# Substitutions in a minibinder against a bacterial antibiotic biosynthesis monooxygenase

Target, a bacterial antibiotic biosynthesis monooxygenase: MPGVTYFVRMIAREGKAEEVHETLLTNPAIAGEEPGRIVFALHRSKDDPNEFWIYETWESEELVGAHESSAAFLEYREMLRPLVEGESVIWGNTVPFAVKGYDAP

Starting minibinder: SAFLRALAAYLLKPENEPYSRPLARVMARKYRQLGDPENADRLVRLAENDPEGFRRAMREILQ

Predicted structure:
């Protein structure tokens, strides 16, 4: 059961928020069935239209690594990268200890 | 393109049809990057106006 959870924050470049929104929907972890994905949630800040968050929980670091090495993911990253400022901020290396509201294994 | 093929497979599942318009716009951007603006424009039009034609286009990507 214990996996890994990441909280990812990114800021759309000026004028690119809607393109970021649409591009995030193409991430293979939400537009597909990725081995090891438990939760993959896309969030948009109510206070800053350019601010996006991803909450994602995976069965293991190995499975998230496989997802991030896939050709589909790498192409997705190339589609997203020019639309966002700098590097995404990843707040991770945590395990969930309680969950309600999503389908659980 | 693994990206385009993955999205085509996803969009052929009936439960994912509501995502056709936004995802077609991203797929069109990918086609423009690949030098195929005619197909990019076609996908956007099909997603907006012709669900059957859009599904055919998705199947063609998977061939």
């Amino acid at each position: 059961m214990p996996g890994v959870t990441y909280f990812v924050r990114m800021i759309a470049r000026e004028g690119k928020a809607e393109e970021v929104h649409e591009t995030l929907l193409t991430n293979p972890a939400i537009a597909g069935e990725e081995p090891g994905r438990i939760v993959f949630a896309l969030h948009r800040s109510k206070d800053d239209p350019n601010e996006f968050w991803i909450y994602e929980t995976w069965e293991s670091e190995e499975l998230v690594g496989a997802h991030e090495s896939s050709a589909a993911f790498l192409e997705y990253r190339e589609m997203l990268r020019p639309l966002v400022e700098g590097e995404s901020v990843i707040w991770g290396n945590t395990v969930p200890f309680a969950v309600k509201g999503y389908d659980a294994p | 393109s693994a990206f385009l093929r993955a999205l085509a497979a996803y969009l052929l599942k009936p439960e994912n049809e509501p995502y056709s318009r936004p995802l077609a716009r991203v797929m069109a951007r990918k086609y423009r990057q690949l030098g195929d603006p005619e197909n990019a424009d076609r996908l956007v039009r099909l997603a907006e106006n012709d669900p059957e034609g859009f599904r055919r286009a998705m199947r063609e990507i998977l061939q």

The structures and binding effects described here came from computational prediction, not from measurement.

## Round 1: F3E, Y10I and R25K

In the binder's first helix, Phe3 packed against target Thr26, Glu75, Tyr76 and Met79, and its backbone hydrogen-bonded to Glu75. Binder Tyr10 rested on target Ala31, while Arg25, in the second helix, formed a salt bridge with target Glu22.

The predicted effect of F3E, Y10I and R25K on binding was severely detrimental. No reliable binding pose emerged, and the starting design remained the parent sequence. Replacing a well-packed ring with a carboxylate near target Glu75 was a plausible cause, though the substitutions were not tested separately.

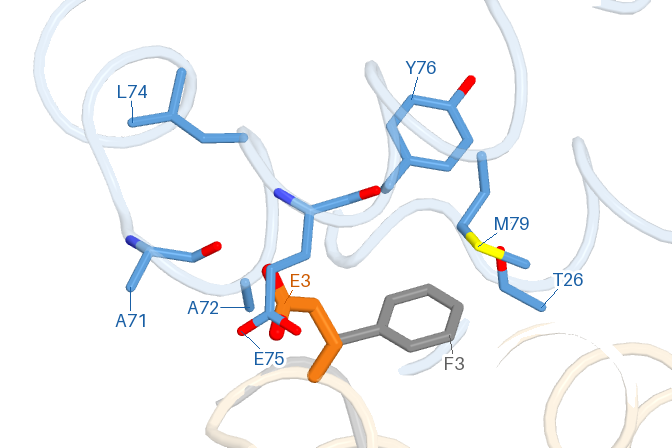
F3E laid onto the parent's pose near target Thr26, Glu75, Tyr76 and Met79, with the old side chain gray, the new one orange and target residues blue. In every panel, a dashed line is a polar contact in that particular model; only those that persist from model to model count as bonds in the text.

## Round 2: F3Y, Y10F and R42K

Binder Phe3 lay among target Thr26, Glu75, Tyr76 and Met79, and Tyr10 lay on target Ala31. Arg42, in the binder's third helix, had no lasting target contact.

Relative to the parent sequence, F3Y, Y10F and R42K seemed in the predictions to favor complex formation, and all three were carried forward. Tyr3 kept the ring's contacts and added a hydrogen bond to target Thr26. Phe10 still packed on Ala31, Lys42 remained uninvolved, and binder Val26 gained contact with target Thr23. The added hydrogen bond may have helped, but the gain belonged to the combination.

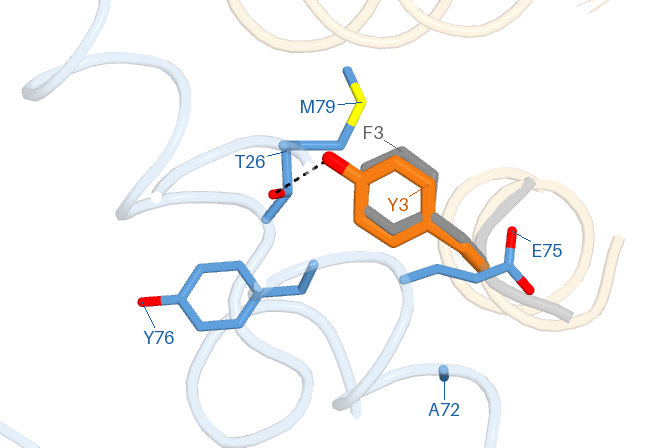
F3Y beside target Thr26, Glu75, Tyr76 and Met79.

## Round 3: I61V

Ile61, in the binder's fourth helix, made no persistent contact with the target.

Introducing I61V gave no appreciable shift in predicted binding, and it was not adopted. Val61 also stayed clear of the target, which probably made the smaller side chain harmless. Binder Tyr19 lost its packing on target Leu25 without evident cost.

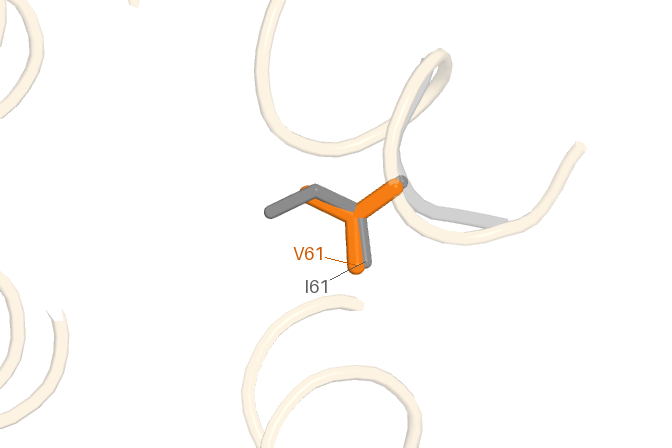
I61V, with no target residue close enough to be drawn.

## Round 4: F10V

Binder Phe10 packed on Ala31, in a loop of the target.

The F10V variant was predicted to be a worse binder than the parent sequence and was dropped. Val10 still reached Ala31, but binder Pro22 lost contact with target Leu25. A broad ring may have covered the loop and positioned the binder better than a short, branched side chain could.

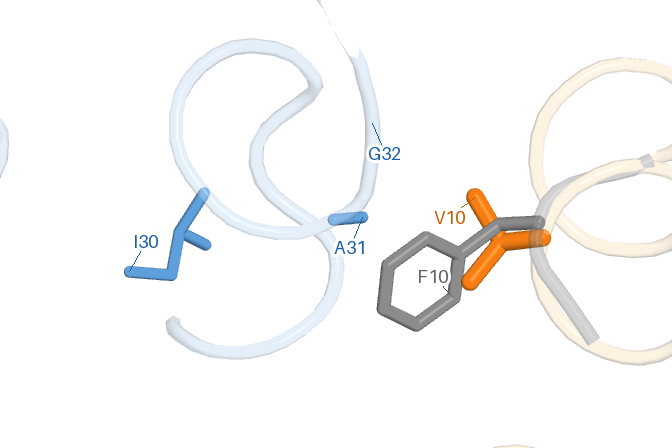
F10V beside target Ile30, Ala31 and Gly32.

## Round 5: A2W

At the start of the binder's first helix, Ala2 sat against target Ala71 and Ala72, with its backbone hydrogen-bonded to target Glu75.

With A2W, the model suggested, the binder may well have bound less avidly, so alanine stayed. Trp2 made the same contacts, which left the decline unexplained. Possibly the bulky indole fitted poorly where the two helices approached closely.

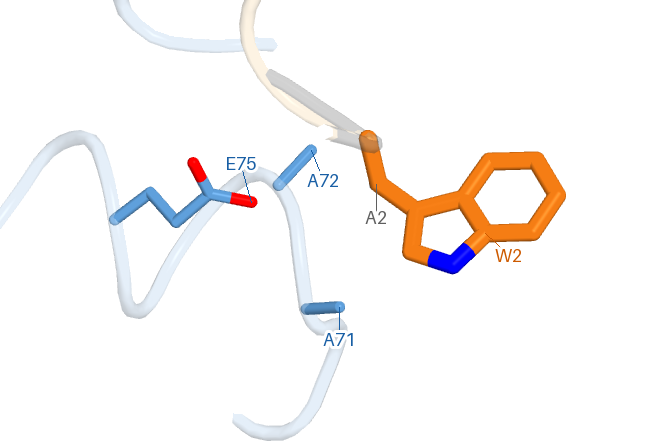
A2W beside target Ala71, Ala72 and Glu75.

## Round 6: L23I

Leu23, in the binder's second helix, packed on target Leu25 and Thr26.

The L23I variant looked like a better binder in the predictions and became the parent sequence. Ile23 touched the same residues, so no new contact accounted for the gain. Isoleucine offers the same nonpolar bulk in a different shape, which may have fitted this patch more snugly.

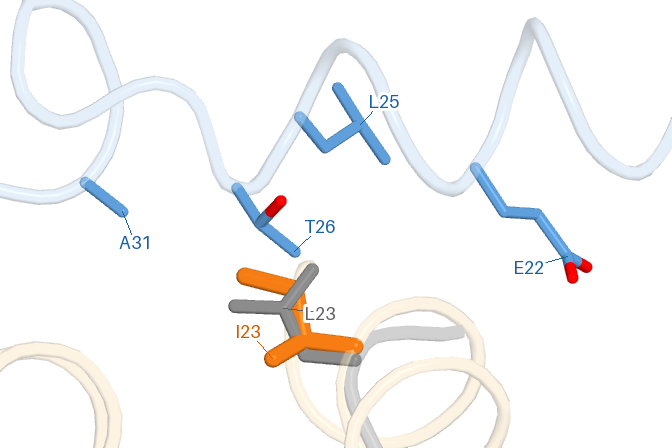
L23I beside target Glu22, Leu25, Thr26 and Ala31.

## Round 7: R29K

In the parent sequence, Arg29 of the second helix formed a salt bridge with target Glu19. It also hydrogen-bonded to target Thr23 and the backbone of target Met79, and packed on Met79.

The computed effect of R29K on binding was neutral, and arginine was retained. Lys29 kept the salt bridge and packing but lost the hydrogen bonds. This suggested that a positive charge on a long side chain mattered more than arginine's extra hydrogen bonding.

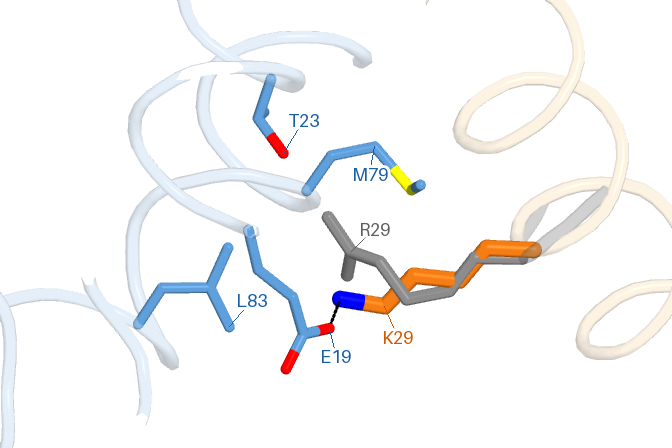
R29K among target Glu19, Thr23, Met79 and Leu83.

## Round 8: K13Y

Lys13, in the loop after the binder's first helix, formed a salt bridge with target Glu33.

Relative to the parent sequence, K13Y seemed to leave predicted complex formation unaffected, and it was not kept. Tyr13 had no stable target contact. The lost salt bridge was probably worth little, as is common for flexible charge pairs exposed to water.

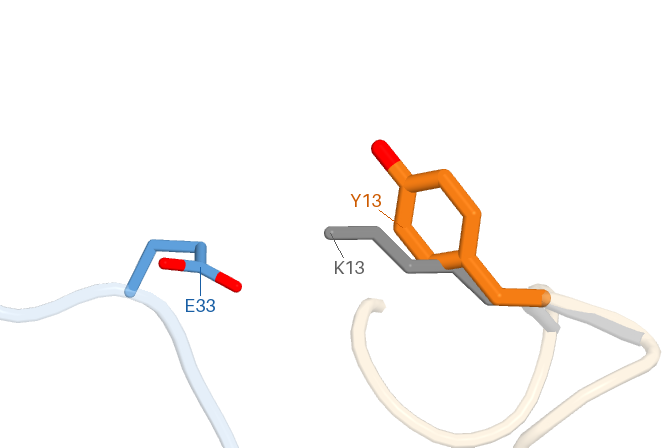
K13Y near target Glu33.

## Round 9: R29F

Binder Arg29 paired with target Glu19, hydrogen-bonded to target Thr23 and the Met79 backbone, and lay against Met79.

Introducing R29F brought a decline in predicted binding, and the parent sequence stood. Phe29 preserved only the packing on Met79. Since lysine had given up the same hydrogen bonds without penalty, the missing salt bridge to Glu19 was the likeliest reason.

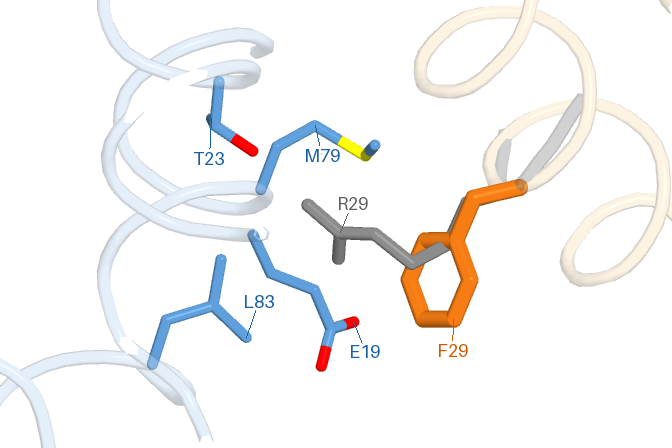
R29F among target Glu19, Thr23, Met79 and Leu83.

## Round 10: A2T, F10K and K13R

Binder Ala2 touched target Ala71, Ala72 and Glu75. Phe10 covered target Ala31, and Lys13 paired with target Glu33.

The variant carrying A2T, F10K and K13R was modelled as a worse binder than the parent sequence and was set aside. Thr2 kept alanine's contacts. Lys10 still touched Ala31 and added hydrogen bonds to the backbone of target Leu25, Asn27 and Ile30. Arg13 packed on target Gly32 in place of the salt bridge, and binder Val26 lost target Thr23. The new hydrogen bonds may not have repaid the cost of taking a charge out of water and losing the ring, although no single substitution could be blamed.

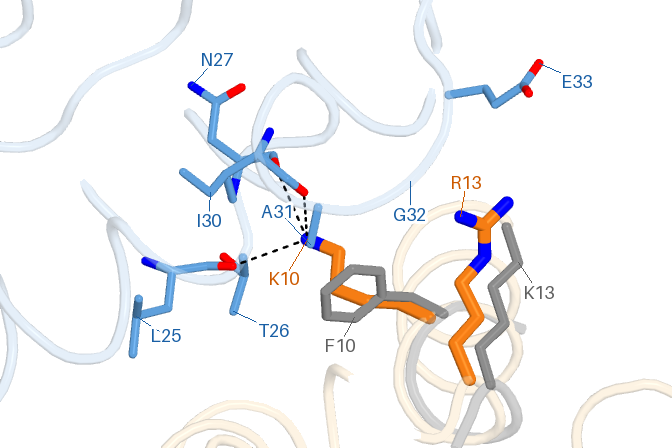
F10K and K13R near target Leu25, Asn27, Ile30, Ala31, Gly32 and Glu33.

## Round 11: Y3F, P22A and Q33E

Binder Tyr3 hydrogen-bonded to target Thr26 and packed among Thr26, Glu75, Tyr76 and Met79. In the second helix, Pro22 lay on target Glu22 and Leu25, and Gln33 grazed target Met79.

With Y3F, P22A and Q33E, the binder was expected to bind less avidly, and none was retained. Phe3 lost the hydrogen bond to Thr26, Ala22 no longer reached Leu25, and Glu33 of the binder only brushed Met79. Binder Arg29 gained packing on target Leu83 but lost its hydrogen bond to target Thr23. The losses at positions 3 and 22 could each have contributed.

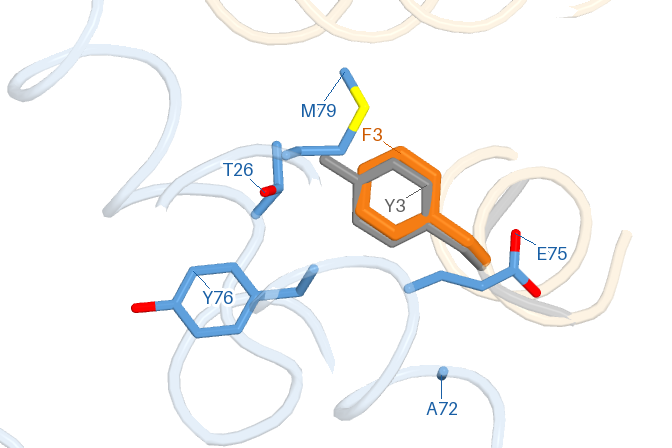
Y3F beside target Thr26, Glu75, Tyr76 and Met79.

## Round 12: Q33D

Binder Gln33 made only glancing contact with target Met79.

The Q33D variant looked like neither a better nor a worse binder in the model, so glutamine remained. Asp33 was just as marginal, suggesting that this position lay too far out for a negative charge to matter.

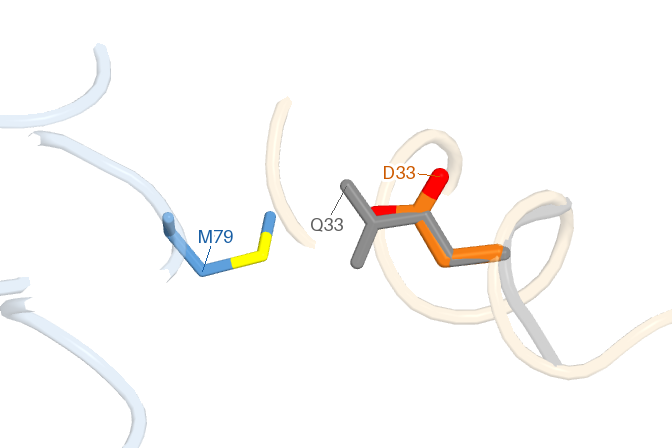
Q33D near target Met79.

## Round 13: F10Y

Binder Phe10 rested on target Ala31, as tyrosine had in the starting design.

The predicted effect of F10Y on binding was negligible, and phenylalanine stayed. Tyr10 packed on Ala31 too, so the ring apparently mattered and the hydroxyl did not. By inference, Y10F had probably contributed little in round 2, leaving F3Y the more likely source of that gain.

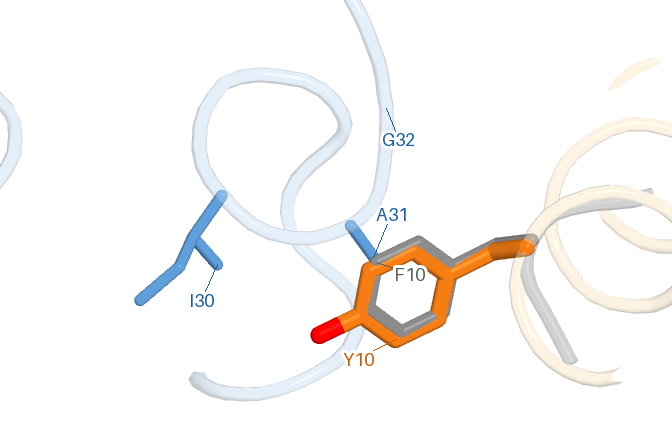
F10Y beside target Ile30, Ala31 and Gly32.

## Round 14: A6V

Ala6, in the binder's first helix, scarcely reached target Ala31.

Relative to the parent sequence, A6V appeared to leave modelled complex formation unchanged, and it was not carried forward. Val6 did pack on Ala31. That small gain may have been offset by valine's weaker preference for helices.

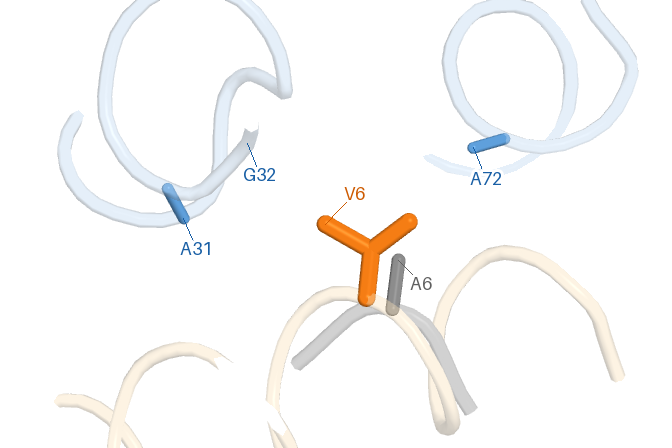
A6V near target Ala31, Gly32 and Ala72.

## Round 15: A2L, P22A and I23V

Binder Ala2 packed on target Ala71 and Ala72. Pro22 lay against target Glu22 and Leu25, and Ile23 against target Leu25 and Thr26.

Introducing A2L, P22A and I23V lowered predicted binding, and the variant was discarded. Leu2 kept its backbone hydrogen bond to target Glu75 but lost both alanines. Ala22 lost Leu25, and Val23 only skimmed Leu25 and Thr26. Poorer packing in both binder helices probably explained the decline, though each substitution's share was unknown.

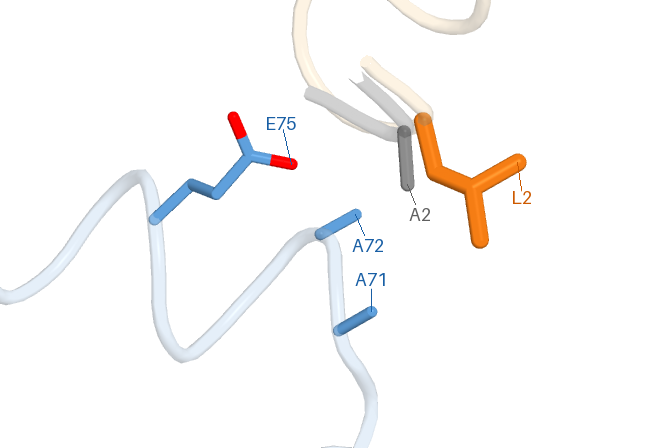
A2L near target Ala71, Ala72 and Glu75.

## Round 16: Y3S

Binder Tyr3 filled the space among target Thr26, Glu75, Tyr76 and Met79, hydrogen-bonding to Thr26 and, through its backbone, to Glu75.

The Y3S variant was predicted to be a far worse binder than the parent sequence and was rejected. The model could not place it confidently on the target. Serine has a hydroxyl but lacks the ring's reach and surface, so this lone substitution pointed to aromatic packing here as an anchor of the interface.

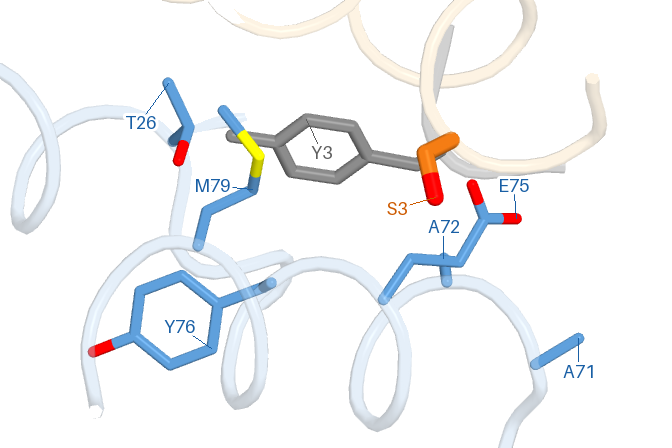
Y3S laid onto the parent's pose near target Thr26, Glu75, Tyr76 and Met79.

## Round 17: S1R, A2I and Q33Y

The binder's N-terminal Ser1 and the backbone of Ala2 hydrogen-bonded to target Glu75, and Ala2 packed on target Ala71 and Ala72. Binder Gln33 lightly touched target Met79.

With S1R, A2I and Q33Y, the binder may well have bound less avidly, according to the prediction, and the parent sequence was kept. Despite its positive charge, Arg1 hardly contacted Glu75. Ile2 kept the packing but lost the backbone hydrogen bond, while Tyr33 packed on Met79. Disrupted hydrogen bonding to Glu75 may have outweighed the added packing, but the effects could not be separated.

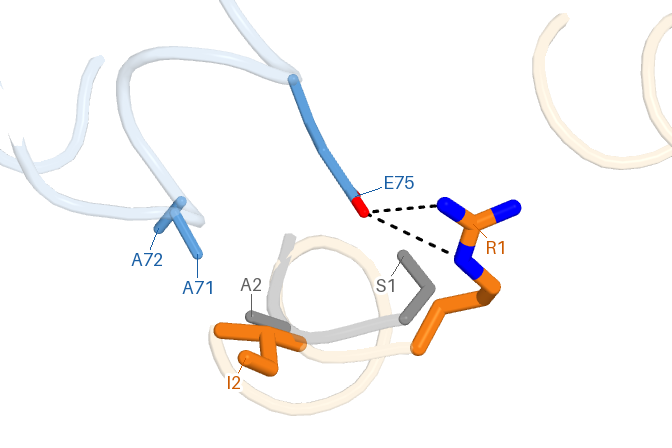
A2I and S1R near target Ala71, Ala72 and Glu75.

## The resulting design

The best design overall arose in round 6 and carried F3Y, Y10F, L23I and R42K. It was predicted to bind far better than the starting design, with a confidently modelled interface.

Final minibinder: SAYLRALAAFLLKPENEPYSRPIARVMARKYRQLGDPENADKLVRLAENDPEGFRRAMREILQ

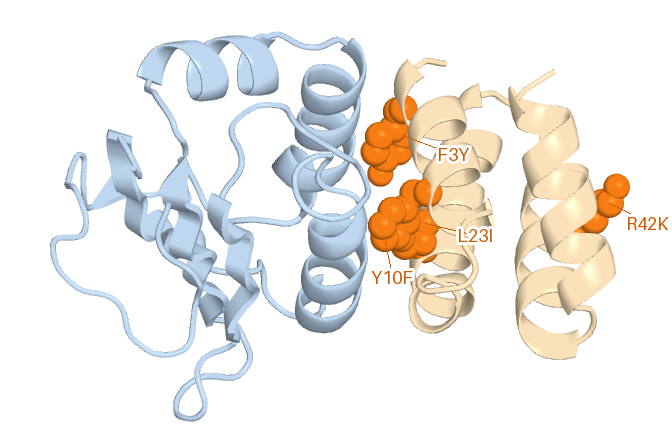
The whole final complex, with the target pale blue, the binder pale orange and side chains that differ from the start shown as orange spheres.

## What the predictions favored for this target

Above all, the predictions favored an aromatic ring at binder position 3, packed among target Thr26, Glu75, Tyr76 and Met79. Tyrosine, which also hydrogen-bonded to Thr26, was the probable best choice. Next to it, Ser1 and a small Ala2 suited target Glu75, Ala71 and Ala72, and every variant with a larger residue at position 2 fared worse. Position 10 called for phenylalanine or tyrosine over target Ala31.

In the binder's second helix, the predictions preferred isoleucine to leucine at position 23, against target Leu25 and Thr26, and a long cationic residue at position 29, near target Glu19. Binder Pro22 was replaced only in combinations, both unfavorable. Binder Leu7, Val26 and Lys30 also made contacts but went untested. Positions 6, 13, 33 and 61 tolerated the single substitutions tried, without predicted gain.

The predictions argued against losing the ring at position 3 or 10, adding bulk at position 2, or removing the charge at position 29. They also showed that an extra contact did not by itself improve computed binding.